Designing a nanobody against a coenzyme PQQ synthesis protein

The target is a coenzyme PQQ synthesis protein from Cyanobacteriota, possibly a single domain of it: MLELTTKIVQKEDLIAANLGNEVMMMSLETDNYFALDSVGSEIWHLIQHPVTIAEICAALQERYAVSADTCLADTQAFLQRMIDEKVAHVVES

The starting nanobody, numbered sequentially along its chain: QVQLQESGGGLVQAGGSLRLSCAKSGRTIRLRIMGWFRQAPGKEREFVAAIRLRDGVTNYADSVKGRFTILRDKGMNTAYLQMNSLEPEDTAVYYCAAIEDNGSPIGIFGFWGQGTQVTVSS

All structures and binding outcomes here are computed predictions, not measurements.

1. The first candidate is I33W/N59F. The nanobody's I33, in CDR1, rests on target L19, while N59, in CDR2, touches target N18 and hydrogen-bonds to its backbone. In silico, the pair underperforms the starting design by a wide margin. W33 keeps L19 and hydrogen-bonds to target E22, but F59 trades N18 for target L19 and G20. Binder R32 and R52 also lose backbone hydrogen bonds, so the rings may displace their neighbors.

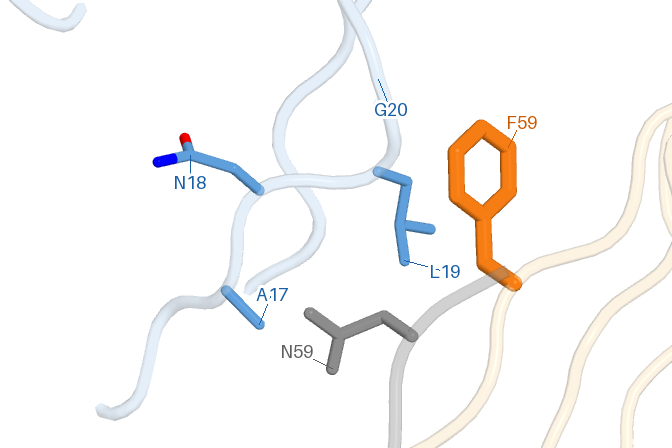
N59F beside target N18, L19 and G20, with the old side chain gray, the new one orange and target residues blue. Here and below, any dashes link polar atoms that lie close in one sampled model; some don't hold up in repeat predictions, and the text doesn't count them.

2. I33Y changes only the CDR1 isoleucine lying against target L19. It underperforms the starting design. The tyrosine reaches target L19, A35 and E22, yet binder R32 loses its bond to the target's L36 backbone, and binder A50 and R52 lose packing. As with tryptophan, a large ring seems to disturb more than it adds.

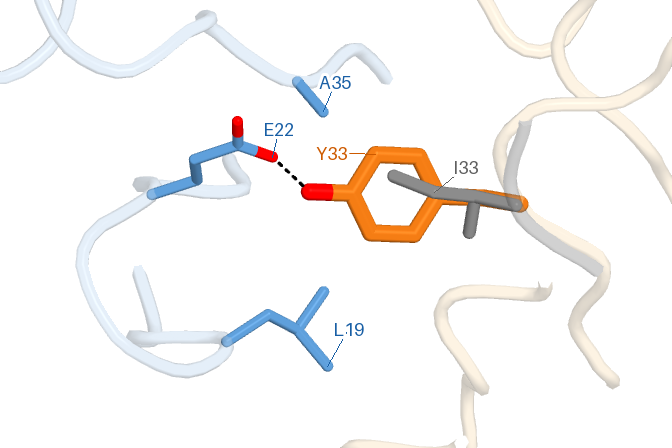
I33Y with target L19, E22 and A35.

3. Next comes R32I/I106T. In CDR1, R32 forms a salt bridge with target E22, bonds to the L36 backbone and touches D37. In CDR3, I106 sits among target F34, L36, F78, R81 and M82. The candidate underperforms heavily. I32 makes no stable contact, and T106 loses F78 and M82. Either the missing charge or a hydroxyl in a largely hydrophobic pocket could be responsible.

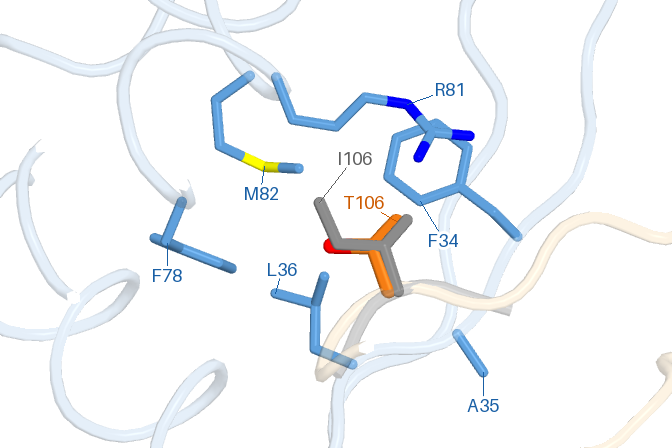
I106T among target F34, L36, F78, R81 and M82.

4. I51L alters a CDR2 residue with no lasting target contact. The candidate roughly matches the starting design and is not kept. Leucine makes no lasting contact either, as might be expected of a conservative swap away from the interface.

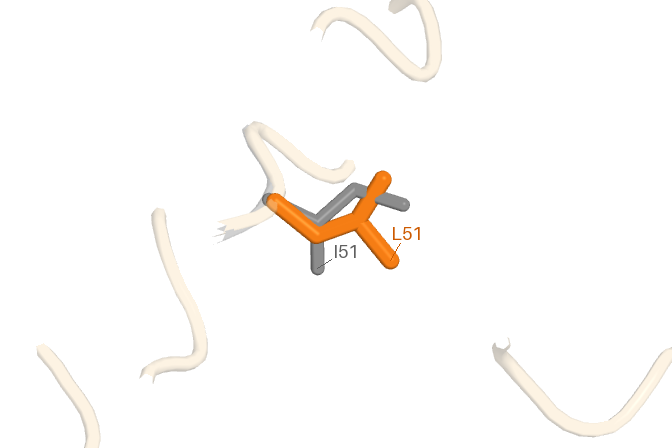
I51L, with no target residue near enough to draw.

5. T58V replaces a CDR2 threonine that only grazes target L19. Performance is essentially unchanged, so the starting design stays. The similarly shaped valine grazes L19 too, suggesting that the hydroxyl contributes little.

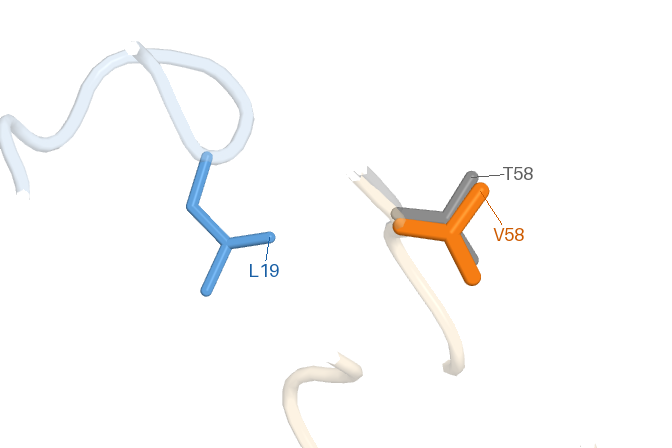
T58V near target L19.

6. P105R/I108E changes two CDR3 positions. P105 makes a backbone-to-backbone hydrogen bond with target D37, and I108 leans on target F34. This candidate outperforms the starting design in silico and becomes the best design so far. R105 keeps the backbone bond, lies along target D37, V39, G40 and F78, and forms salt bridges with D37 and D74. E108 pairs with target R81, although it sits near the like-charged E85. Added packing and charge pairing may both help, and their shares cannot be separated.

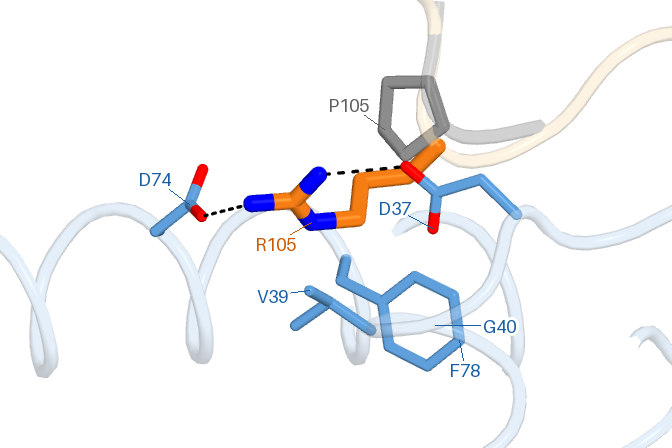
P105R with target D37, V39, G40, D74 and F78.

7. R32N removes the CDR1 arginine that engages target E22 and the L36 backbone. It underperforms the best design so far. Like isoleucine earlier, asparagine finds no stable contact. This single mutation suggests that the site calls for arginine's reach and positive charge.

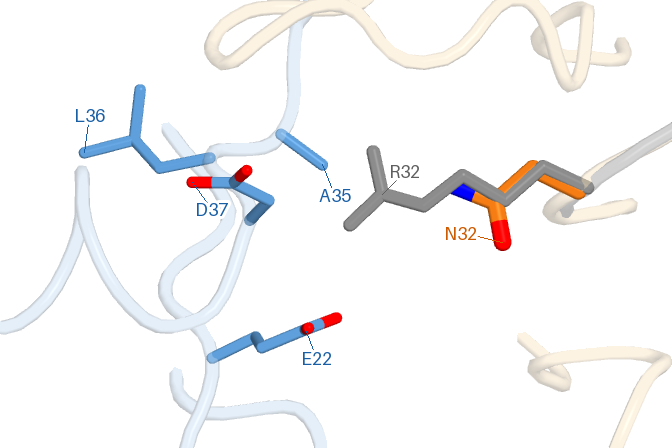
R32N with target E22, A35, L36 and D37.

8. R54Q/R105L replaces two arginines: R54, in CDR2, brushes target E22, and R105 packs along target D37, V39, G40 and F78 while pairing with D37 and D74. The result is about level with the best design so far, which is retained. Q54 has no stable contact, and L105 gives up the salt bridges but preserves the packing and backbone bond. Covering this surface may therefore matter more than charge.

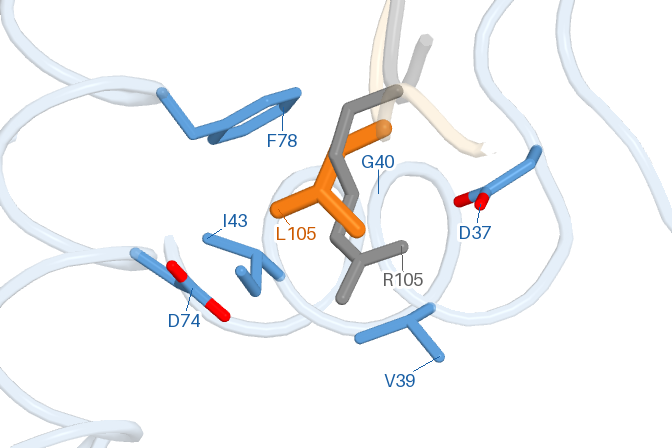
R105L with target D37, V39, G40, D74 and F78.

9. I99F/S104T acts in CDR3, where I99 touches target A35 and S104 lies at the fringe of target D37. The candidate underperforms by a large margin. F99 adds target F34 and T104 remains marginal, while binder R52 and N59 lose packing on target L19 and N18. The extra bulk may shift the nanobody, although the contacts do not clearly explain so large a drop.

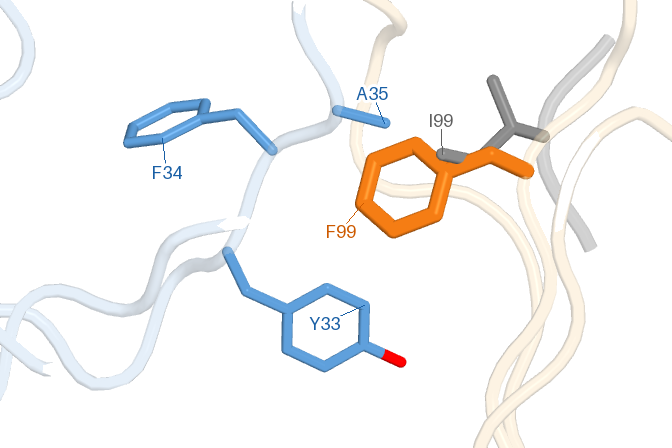
I99F beside target Y33, F34 and A35.

10. I33L/R52Y alters both I33, on target L19, and CDR2's R52, which packs on L19, hydrogen-bonds to its backbone and to target N21, and forms a salt bridge with E22. The pair severely underperforms. No reliable binding pose is predicted, so new contacts cannot be read. Losing the arginine's polar network is a plausible cause, but leucine may contribute.

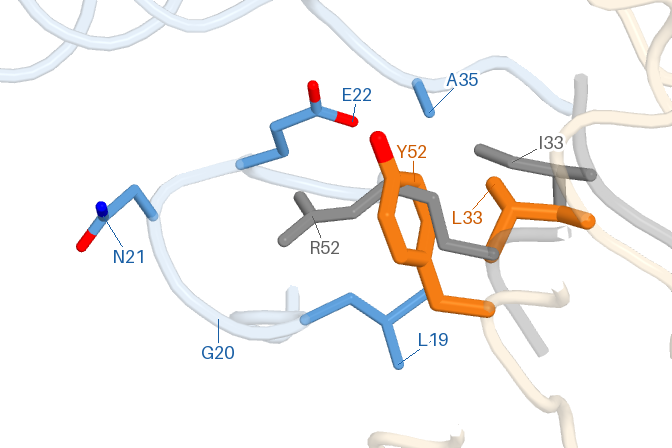
I33L/R52Y with target L19, G20, N21, E22 and A35.

11. R52F/G107N replaces the same arginine along with CDR3's G107, whose backbone bonds to that of target A35. In silico it greatly underperforms the best design so far. F52 touches target L19 and E22 but has no hydrogen bonds or salt bridge. N107 keeps the backbone bond, while neighboring I106 loses target M82. Both the lost polar contacts and crowding at the glycine site are possible reasons.

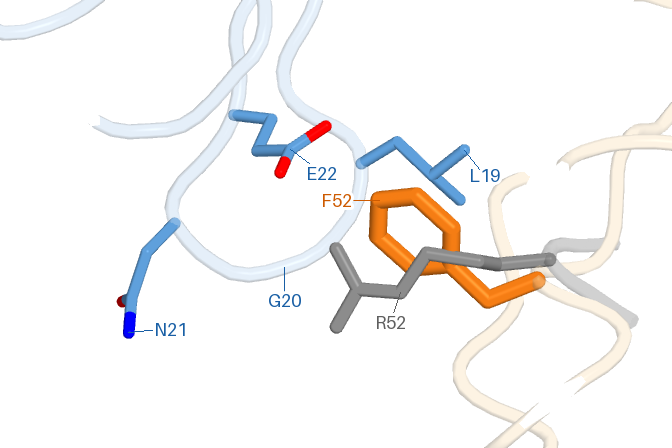
R52F with target L19, G20, N21 and E22.

12. I33G/F109I changes the residue on target L19 and the CDR3 phenylalanine that meets target Y33 through both packing and a backbone hydrogen bond. This candidate also underperforms badly. The prediction settles on no dependable pose. Shrinking two hydrophobic side chains could weaken separate parts of the modelled interface, though neither is tested alone.

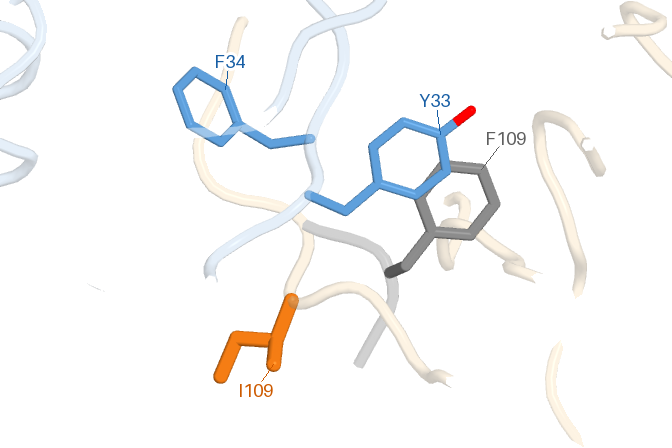
F109I beside target Y33 and F34.

13. I106V trims one carbon from the side chain among target F34, L36, F78, R81 and M82. It outperforms the best design so far and is carried forward alongside R105 and E108. Valine retains all those partners, while framework R45 loses a backbone bond to target Y33. The contacts do not explain the gain. Valine has threonine's shape without its hydroxyl, which is consistent with a pocket that prefers nonpolar groups.

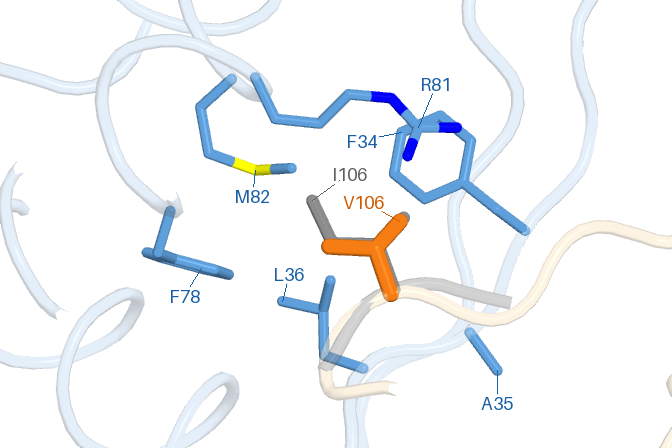
I106V among target F34, L36, F78, R81 and M82.

14. R32Y/R105P replaces the arginine that engages target E22 and L36, and returns proline to the position covering target D37, V39, G40 and F78. The combination underperforms the best design so far. Y32 offers only a hydrogen bond to E22, and P105 only its backbone bond to D37. Each probably costs something, since both give up a salt bridge and other contacts.

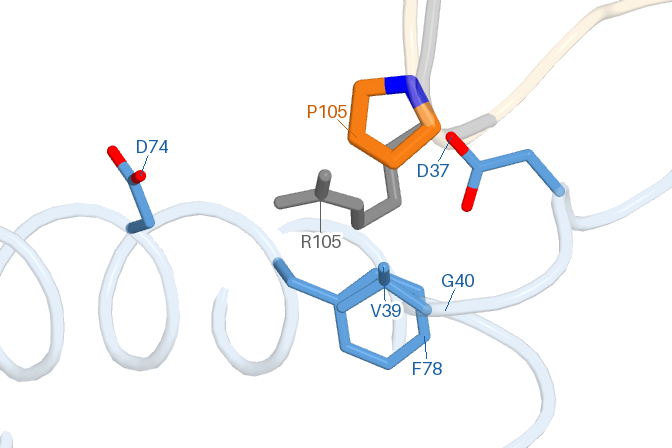
R105P with target D37, V39, G40, D74 and F78.

15. R105P/E108K again removes the arginine lying along target D37, V39, G40 and F78, and reverses the charge of E108, which pairs with target R81 near E85. It underperforms in silico. P105 retains only the backbone bond and a contact with F78, while K108 touches target N32 and forms no salt bridge. Lost packing and charge pairing are likely causes, but lysine's own effect is unresolved.

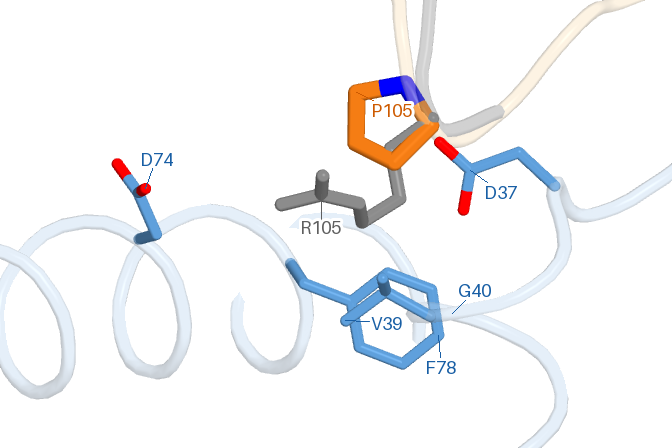
R105P near target D37, V39, G40, D74 and F78.

16. A50W/R52V changes CDR2, where A50 sits against target M24 and R52 engages target L19, N21 and E22. The candidate underperforms drastically, with no trustworthy pose. Tryptophan may not fit where alanine does, and valine cannot supply arginine's polar bonds. Every candidate lacking R52 fares very poorly, though each carries a second mutation.

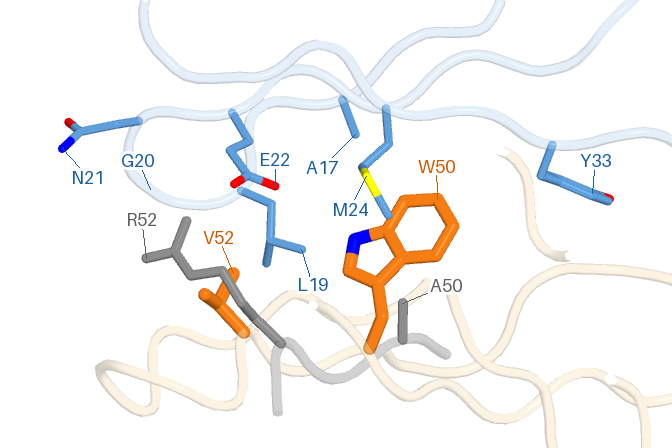
A50W/R52V with target L19, N21, E22, M24 and Y33.

17. V106L/E108K alters the valine in the target's F34, L36, F78, R81 and M82 pocket, and the glutamate between target R81 and E85. It outperforms the best design so far and takes its place. L106 keeps the pocket contacts, reaches E85 and bonds to R81 through its own backbone. K108 packs on target N32 and F34 and forms a salt bridge with E85. Binder S104 also gains a bond to R81, and R45 bonds to target D31 and Y33. Lysine now turns a likely repulsion into an attraction, so its value may depend on having R105 and L106 nearby.

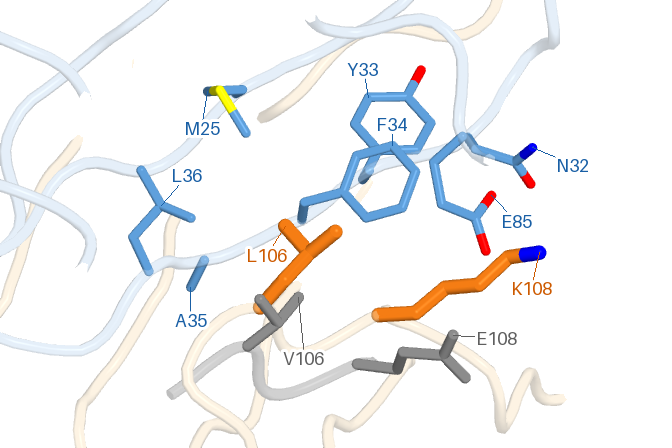
V106L/E108K with target N32, F34, L36 and E85.

The overall best design carries P105R/I106L/I108K. It far outperforms the starting nanobody in silico, with a confidently predicted interface.

Final sequence: QVQLQESGGGLVQAGGSLRLSCAKSGRTIRLRIMGWFRQAPGKEREFVAAIRLRDGVTNYADSVKGRFTILRDKGMNTAYLQMNSLEPEDTAVYYCAAIEDNGSRLGKFGFWGQGTQVTVSS

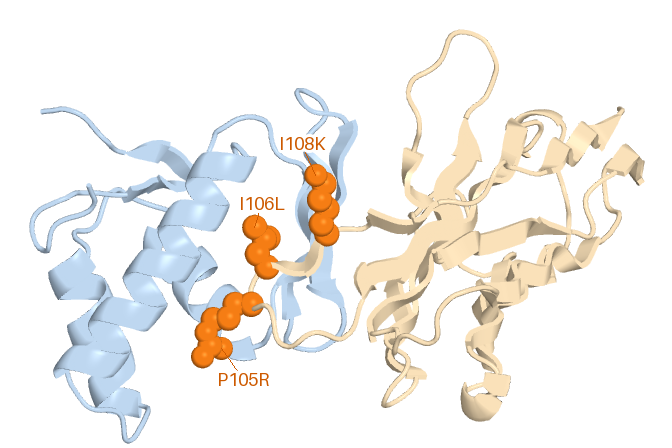
The final complex, with the target pale blue, the nanobody pale orange and side chains that differ from the start as orange spheres.

The predictions favor a CDR3 whose backbone, at positions 105, 107 and 109, pairs with target D37, A35 and Y33. Position 106 suits an aliphatic side chain in the pocket around target F34, L36, F78 and M82. Position 105 does well with arginine or leucine covering target V39 and F78. At 108, either charge appears in an improved design, with glutamate meeting target R81 or lysine meeting E85, depending on context.

Elsewhere, the predictions favor keeping binder R32 and R52 at target E22, I33 on L19, N59 at N18 and a small A50 against M24. Binder F109, helped by framework F37 and W112, covers target Y33. They disfavor replacing either of those arginines or placing a large ring at 33. With less certainty, because the mutations come in pairs, they also argue against rings at 50, 59 and 99, a polar residue at 106, proline at 105, and replacing G107 or F109.